# Mutations in a minibinder for a TscA-family antitoxin

The target was a TscA-family type II toxin-antitoxin system antitoxin from Mammaliicoccus lentus: MDKHLKMKVSRVTEHLDKVVTNIEDCRTHYNIVTELGVTTEQYLEKVIQYISTSLRNVYFELEHESDDYQVINEVLKVLGTSLENKKESYQVTVLDVDGQHDEIESREQFLCGILEWAFNYIIENIDLEDYTECTS

The starting design was a 79-residue minibinder: MEKSKRVELMVRSATRMYNELKAKGRLSKELEEKFLEAMRLYEEEGPSSEEVKEVFKELIPLLHFAKGGPSKELQEMLA

Computed backbone of the complex, before any changes:
């Protein structure tokens, strides 16, 4: 991946980390700036849309045979699918001290999990340490 | 120079998941020991260490799985 593109991906991962860590603070700031008054679910959908747009800008500049292209493509598929498949509740498998069992999560929790998954998938599969700061 | 940005992000992610699991009483003794050992290595060697990087690359999926991982609905949509 071109170093310019790696910087764009790095900025996306930093944005994801910030949102996942501070959802309500980020939503509150967004609502102050935009005056839209979005709910947490609506805010997370807007974040997914923004991240998708940012990653498409990288995606269209990547070589189609590259491993990085496949990683970005997979993230884009997951993000798009999460927006298209609206439900009120989702099943998740959790690990308890007594073993695995299923729990129900809201769409808000589901979307938060999508963003966290995307963050982890990118940092596991794209080497951000090879990125250098852009020089003028 | 922006060295170790990936490692710093992995450490932040692992810490977030560790704290959530601990608060919910879902943190196994084995996973707690792995996290604490990884953090000790990070504190000793710093974010530029390849060993730290590899340890956290292995730790993050374990913590994510313990949290519940991707929902069954997400996994089915991607299948």
């Amino acid at each position: 991946m071109d170093k310019h593109l790696k910087m764009k991906v790095s900025r996306v991962t930093e944005h994801l980390d910030k949102v996942v860590t501070n959802i309500e603070d980020c939503r509150t700031h967004y609502n102050i700036v935009t005056e839209l008054g979005v709910t947490t679910e609506q805010y997370l959908e807007k974040v997914i849309q923004y991240i998708s747009t940012s990653l498409r800008n990288v995606y269209f500049e990547l070589e189609h045979e590259s491993d990085d292209y496949q990683v970005i493509n997979e993230v884009l598929k997951v993000l798009g699918t999460s927006l298209e498949n609206k439900k009120e509740s989702y099943q998740v498998t959790v690990l308890d001290v007594d073993g695995q069992h299923d729990e129900i999560e809201s769409r808000e929790q589901f979307l938060c999990g999508i963003l966290e998954w995307a963050f982890n998938y990118i940092i596991e599969n794209i080497d951000l340490e090879d990125y250098t700061e852009c020089t003028s | 120079m922006e060295k170790s940005k990936r490692v710093e992000l992995m450490v932040r992610s692992a810490t977030r998941m560790y704290n959530e699991l601990k608060a919910k009483g879902r943190l196994s003794k084995e996973l707690e020991e792995k996290f604490l050992e990884a953090m000790r290595l990070y504190e000793e060697e710093g974010p530029s260490s390849e060993e730290v990087k590899e340890v956290f690359k292995e730790l993050i999926p374990l913590l994510h799985f313990a949290k519940g991982g991707p929902s069954k609905e997400l996994q089915e949509m991607l299948a």

The site combined acidic, hydrophobic and strand surfaces. The binder's first helix lay against target D17, F119 and I123, its third crossed target E116, W117 and N120, and its fourth covered target V78, T81 and F110, beside a target strand containing Y90 and Q91.

All structures and outcomes here came from computational prediction, not from experiment. Each candidate carried mutations in the binder and was compared with the parent, the best design up to that point, which it replaced only if it improved on it.

## E50N

Binder E50, in the third helix, had no stable contact with the target. Predicted affinity was essentially unchanged by E50N. The asparagine found no partner either, suggesting that this charge mattered little.

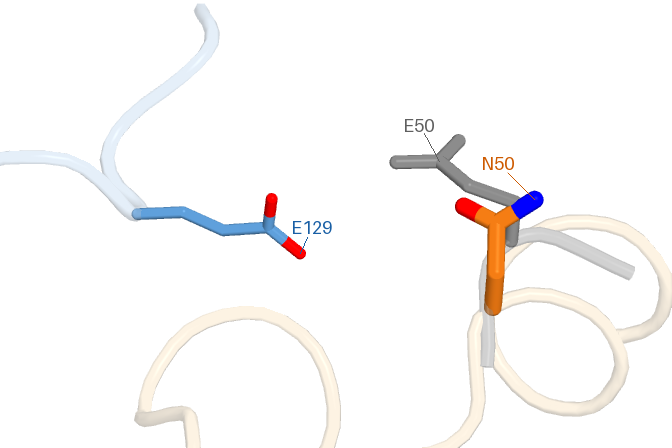
E50N near target E129, with the old side chain gray, the new one orange and target residues blue, as in all close-ups. Each close-up shows one of several predicted models, with close polar atoms joined by dashes; some don't hold up in repeat predictions, and the text doesn't count them.

## R6I and L78R

In the first helix, binder R6 hydrogen-bonded to the backbone of target I123, E124 and I126 and paired with target D127. In the fourth, L78 rested on target V78. Together, R6I and L78R were predicted to boost binding greatly, and this candidate became the parent.

I6 packed against target L128 and E129, while R78 kept the V78 contact, reached target W117 and formed a salt bridge with target E74. Arginine's long stem and charged tip plausibly suited this mixed surface, though either mutation could have driven the gain.

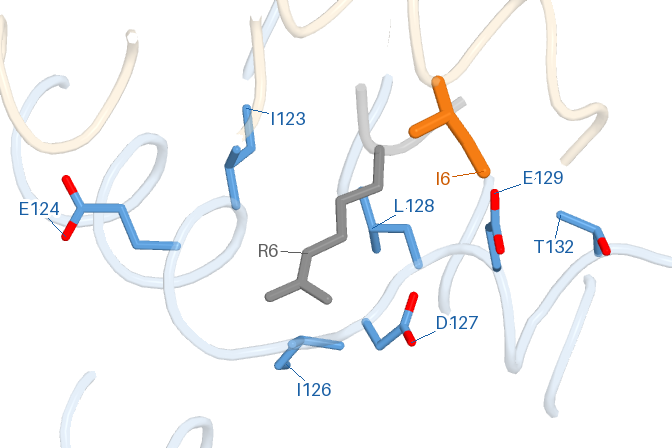
R6I beside target I123, E124 and I126 to E129.

## S71R and L74N

Binder S71, in a loop, touched target F110, and L74, in the fourth helix, lay against target V78 and I114. With S71R and L74N, predicted affinity was much lower. Neither new residue held a contact, and the salt bridge from binder E73 to target K87 disappeared. Placing an amide and a charge against hydrophobic surface probably loosened this region.

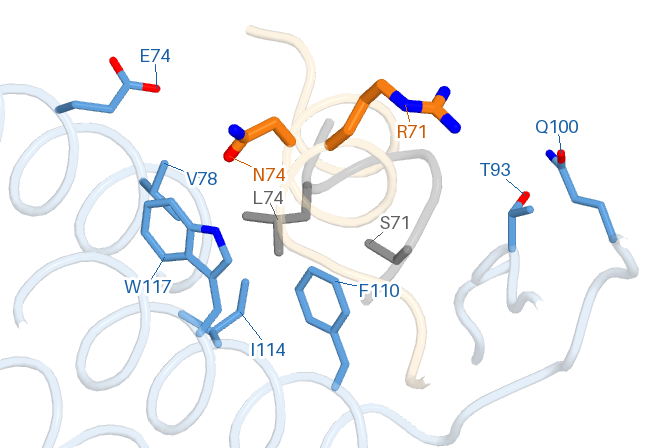
L74N and S71R with target V78, F110, I114 and W117.

## I6Q and H64F

Binder I6 packed against target L128 and E129. H64, in the third helix, contacted target W117, N120 and E124, hydrogen-bonding to the last. Predicted affinity rose with I6Q and H64F, and both were carried forward.

Q6 hydrogen-bonded to the backbone of target I123, I126 and L128, and F64 settled against target E116 and W117. An amide can satisfy exposed backbone at a helix end, and a phenyl ring suits a tryptophan neighbour, so both may have helped.

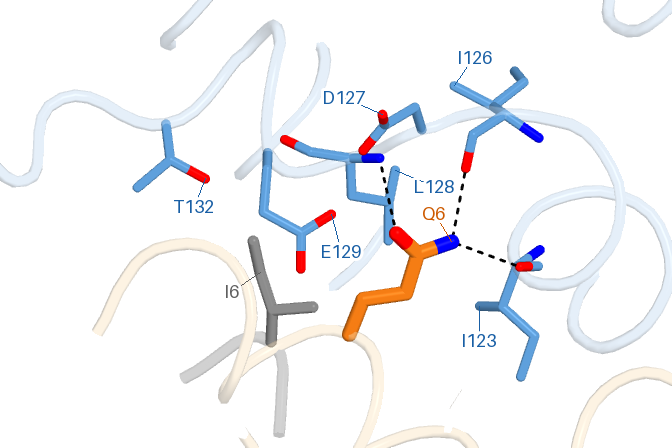
I6Q with target I123, I126, D127 and L128.

## G68R and P70V

Binder G68, ending the third helix, only grazed target V92 to V94 and E105, and loop residue P70 had no lasting contact. The combination of G68R and P70V gave a far higher predicted affinity and became the parent.

R68 formed salt bridges with target E24 and E116 and lay across target C112 and G113. V70 made a backbone hydrogen bond with target T93. Unlike proline, valine has a backbone NH and favors extended conformations, which probably helped it pair with the target strand.

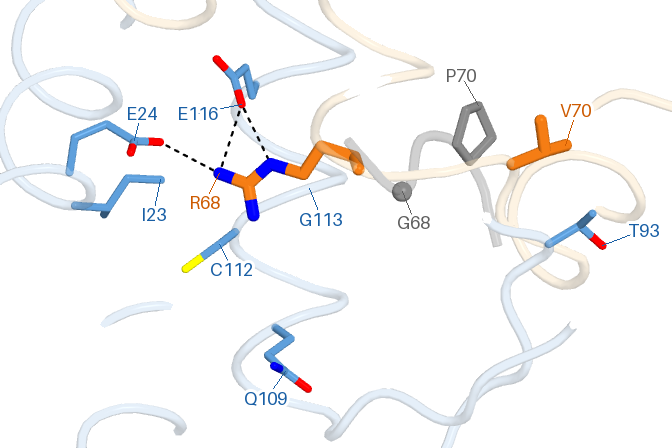
G68R and P70V with target E24, T93, C112, G113 and E116.

## E2Q and E20Q

Binder E2, in the N-terminal strand, brushed target E129 and T132, while E20, in the first helix, sat near the like-charged target E24. Neutralizing both with E2Q and E20Q left predicted affinity about level. Q2 had no stable partner, and Q20 hydrogen-bonded to target E24. The apparent repulsion had perhaps cost little.

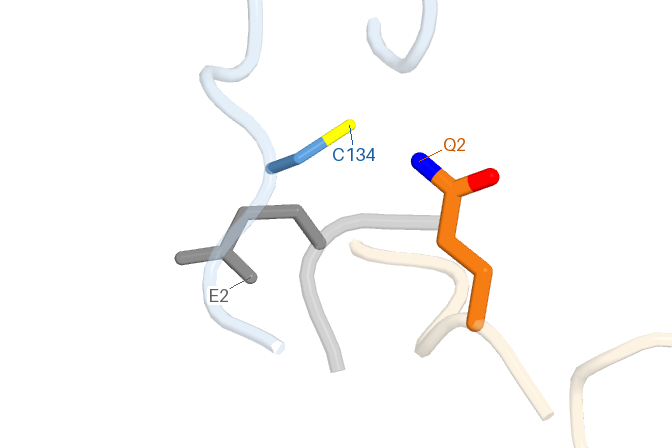
E2Q near target C134, with the old binder superimposed on the new pose.

## Q6Y

Binder Q6 hydrogen-bonded to the backbone of target I123, I126 and L128. Q6Y was predicted to diminish binding. Tyrosine kept the bonds to I123 and I126 and packed more broadly, but lost the bond to L128, and binder L9 left target I123. The ring may have crowded its neighbours, outweighing new contacts made by binder M1.

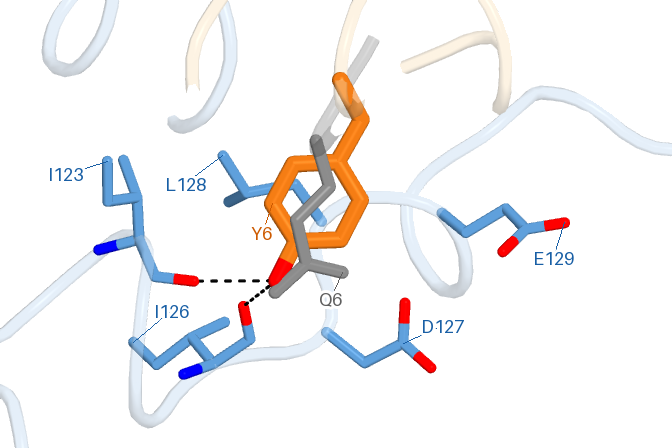
Q6Y with target I123, I126, D127 and L128.

## M1L and R68K

Binder M1 had no persistent contact, whereas R68 bridged target E24 and E116 and covered target C112 and G113. Predicted affinity fell sharply with M1L and R68K.

L1 remained free, but K68 turned to target E105 and the backbone of target Q109, abandoning arginine's partners. This made R68K the likelier cause, and suggested that positive charge could not substitute for the broad guanidinium group.

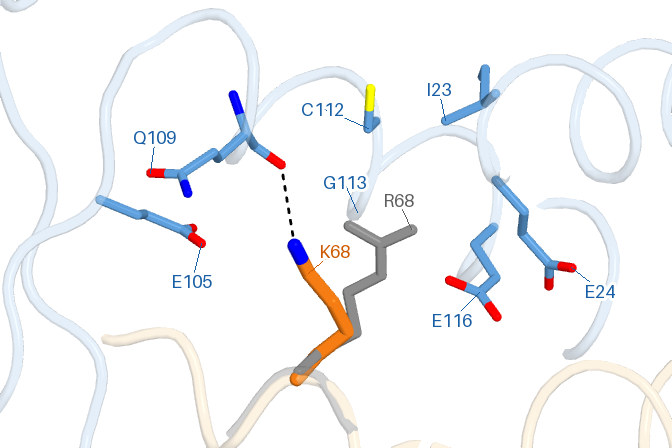
R68K with target E24, E105, Q109 and E116.

## R68Y and G69H

Binder R68 paired with target E24 and E116, and the adjacent loop residue G69 made only glancing contact with target T93 and V94. R68Y with G69H was predicted to diminish binding severely.

Y68 hydrogen-bonded to target E116 but could form no salt bridges. H69 packed along target T93 to L95, yet binder K72 lost its backbone bond to target Q91. Lost charge, a displaced loop or both could have been responsible.

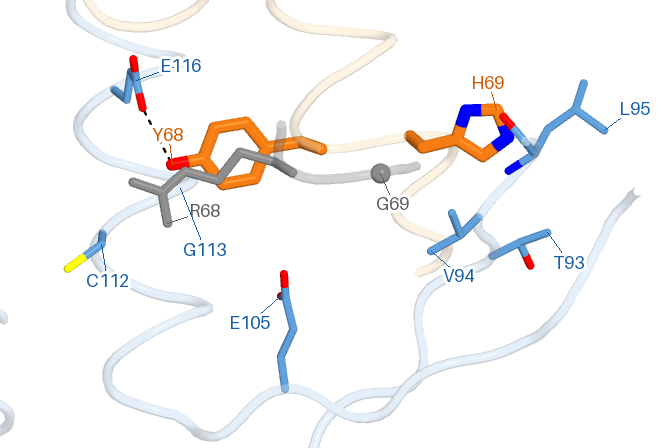
R68Y and G69H with target T93 to L95, G113 and E116.

## S4Y and E20D

Binder S4, in the N-terminal strand, scarcely reached target E129, and E20 lay near target E24. S4Y and E20D made no appreciable difference to predicted affinity. The tyrosine stayed peripheral and the aspartate kept the like-charge pairing, so neither position changed its role.

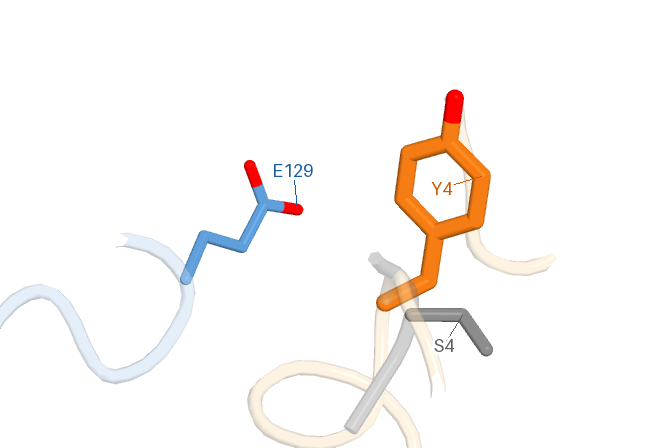
S4Y beside target E129.

## G69Q and R78I

Binder G69 skimmed the target strand, while R78 paired with target E74, packed against target V78 and W117 and hydrogen-bonded to target Y121. The candidate carrying G69Q and R78I had a much lower predicted affinity.

Q69 reached target V92, V94 and E103, and I78 retained only V78 and W117. Binder R68 also slipped off target C112. Besides the lost polar contacts at 78, replacing glycine may have strained the loop.

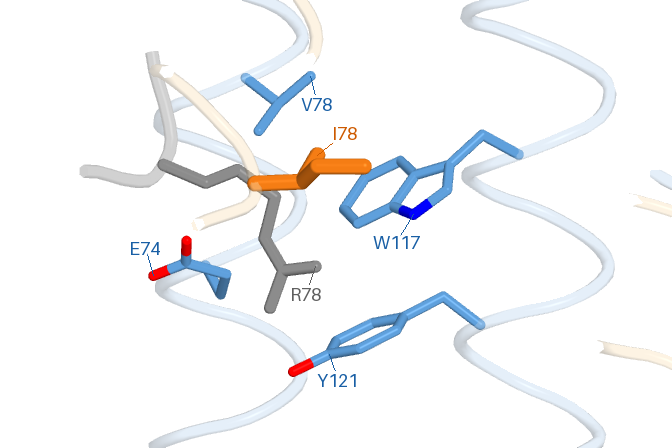
R78I with target E74, V78, W117 and Y121.

## E73K and R78L

In the fourth helix, binder E73 bonded to target N85 and K87 and packed against target Y90 and F110. R78 had polar links to target E74 and Y121. Predicted affinity held steady under E73K and R78L.

Those polar links all vanished, but K73 still rested on Y90 and F110, and L78 touched target E74 and W117. Packing seemed more important than charge here, which hinted that G69Q had contributed to the preceding loss.

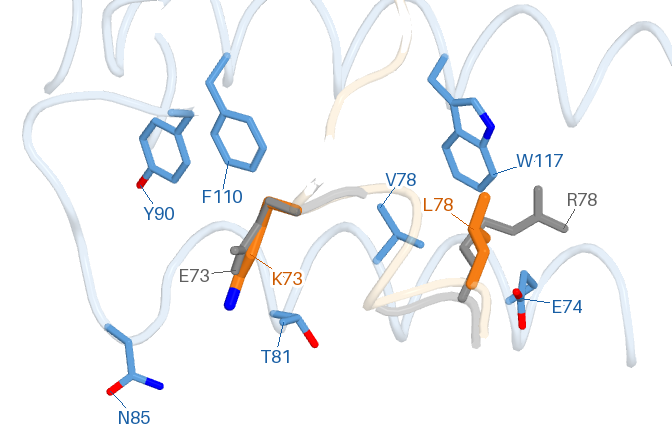
E73K and R78L with target E74, N85, Y90, F110 and W117.

## L9P and L74P

Binder L9 packed against target D17, F119 and I123, and L74 against target V78, I114 and W117. L9P and L74P were predicted to diminish binding drastically. P9 hardly reached its former partners, and P74 touched only target T81. Proline removed hydrophobic bulk and probably disturbed both helices, since it cannot donate a backbone hydrogen bond.

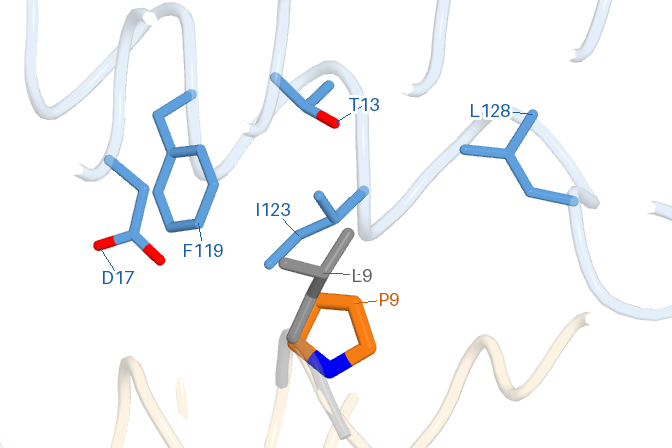
L9P with target D17, F119 and I123.

## K53G

Binder K53, in the third helix, formed salt bridges with target D127 and E129. After K53G, predicted affinity was about the same. Glycine made no contact, so these bridges appeared dispensable, as solvent-exposed ion pairs often are.

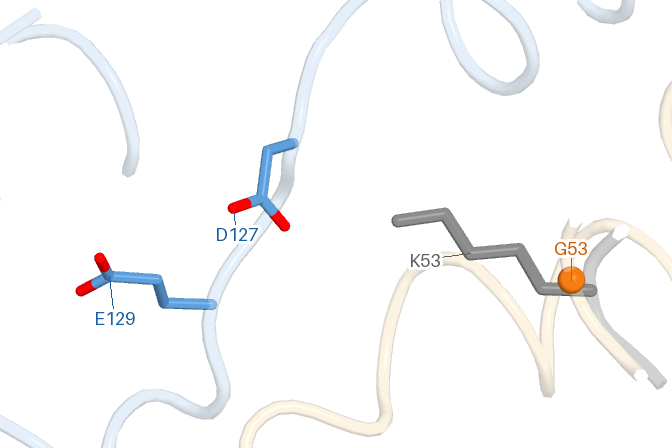
K53G with target D127 and E129.

## F65D

Binder F65, late in the third helix, had no regular partner on the target. F65D was predicted to boost binding, and this candidate became the parent.

D65 merely brushed target L95, so its own contacts did not explain the gain. Far away, binder K3 and K5 acquired backbone hydrogen bonds with target D130 and L128, suggesting an indirect effect on the pose.

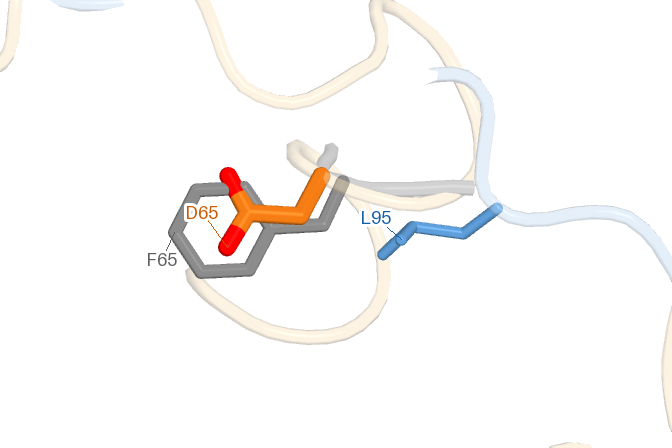
F65D near target L95.

## P61K and G69Y

Binder P61, in the third helix, leaned on target E124, and G69 lightly touched target V92 to V94. Predicted affinity was far lower with P61K and G69Y.

K61 kept the E124 contact, and Y69 packed against target T93 and L95 and made a backbone bond with T93, but binder K3 lost its bond to target D130. Again, added contacts at 69 accompanied a loss, consistent with the loop needing glycine's flexibility, although P61K could not be excluded.

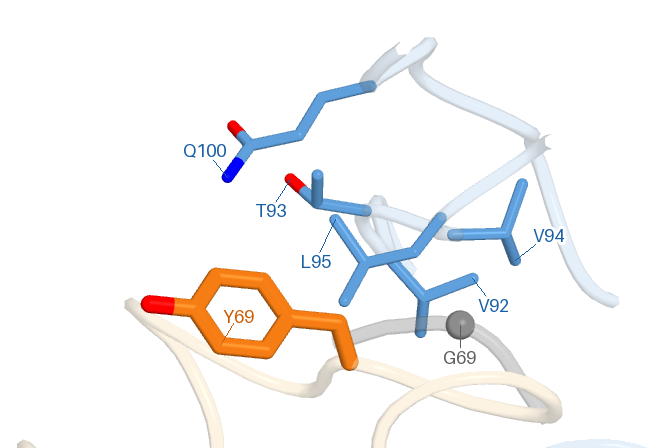
G69Y along target V92 to L95.

## V70G

Binder V70 made a backbone hydrogen bond with target T93 and packed against target L95. On its own, V70G lowered predicted affinity steeply. G70 lost both interactions and only grazed T93. Valine had probably both supplied packing and held the backbone in position for strand pairing.

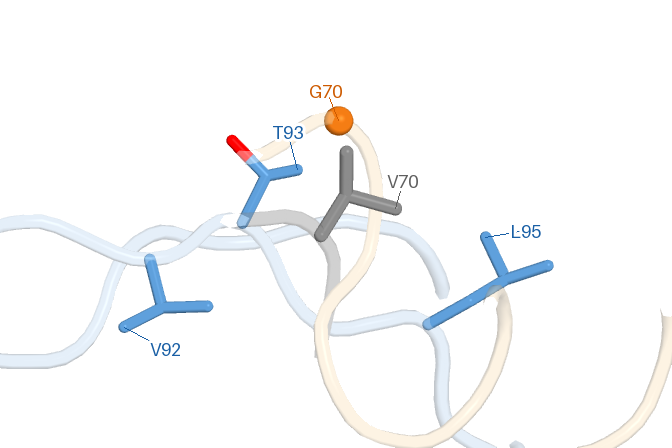
V70G with target V92, T93 and L95.

## K3R

Binder K3, in the N-terminal strand, was joined to target D130 through its backbone. K3R left predicted affinity virtually unaltered. Arginine preserved that bond and added a salt bridge to D130, which was perhaps too exposed to contribute much.

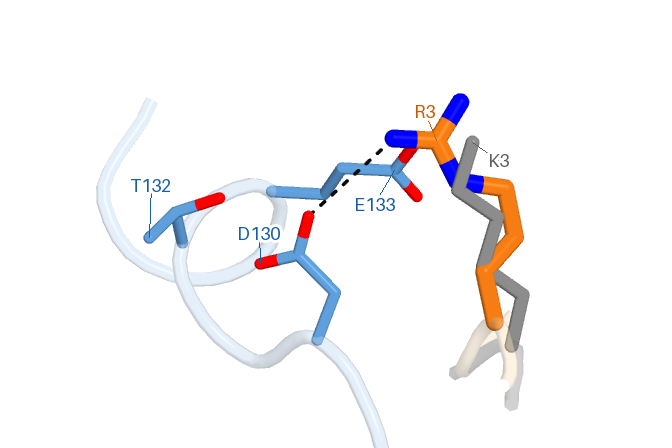
K3R with target D130, T132 and E133.

## V70Q and R78Y

Binder V70 engaged target T93 and L95, while R78 paired with target E74 and rested on target W117. V70Q and R78Y together were predicted to diminish binding.

Q70 kept the backbone bond to T93 but lost L95. Y78 packed against E74 and W117 and hydrogen-bonded to W117, without a salt bridge. Since leucine had been tolerated at 78 alongside E73K, lost packing at 70 was a plausible cause, though it was not isolated.

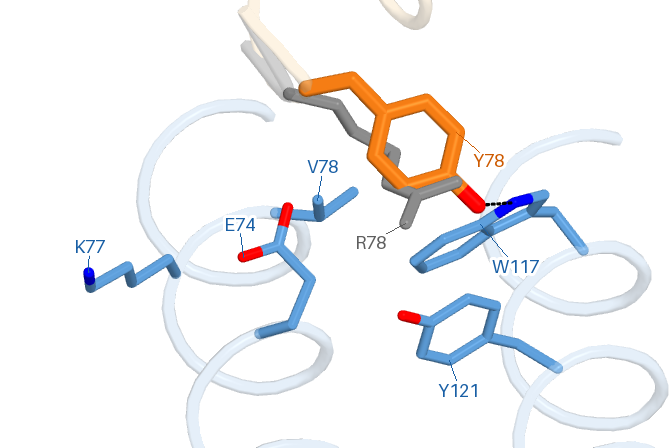
R78Y with target E74, V78, W117 and Y121.

## The final design

The best design was the F65D candidate, which differed from the start by R6Q, H64F, F65D, G68R, P70V and L78R. Its predicted affinity was far higher than the starting design's, and its interface was modelled with confidence.

Final sequence: MEKSKQVELMVRSATRMYNELKAKGRLSKELEEKFLEAMRLYEEEGPSSEEVKEVFKELIPLLFDAKRGVSKELQEMRA

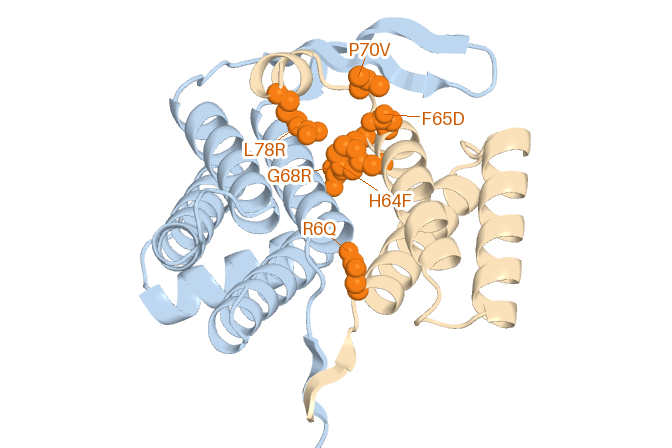
The final complex, with the target pale blue, the binder pale orange and side chains that differ from the start as orange spheres.

## What the target wanted from a binder

The predictions favored a precise fit across binder positions 68 to 70: arginine at 68 for the acidic surface around target E116, glycine at 69, and valine at 70 to pair with target T93 and pack against L95. Of these, only valine's role was tested by a single mutation.

They also favored hydrophobic anchors, with binder L9 on target I123, F64 on target W117 and L74 on target V78 and W117, although each was changed only alongside another position. Glutamine at binder position 6 suited the target backbone near I123 better than tyrosine, and aspartate was preferred to phenylalanine at 65 for reasons that remained unclear. Binder positions 73 and 78 appeared to need packing more than a particular charge, and peripheral salt bridges at 3 and 53 made little difference.

The changes to avoid, on these predictions, were lysine or tyrosine at binder position 68, bulky side chains at 69, glycine and possibly glutamine at 70, asparagine at 74, and proline in place of the helical leucines.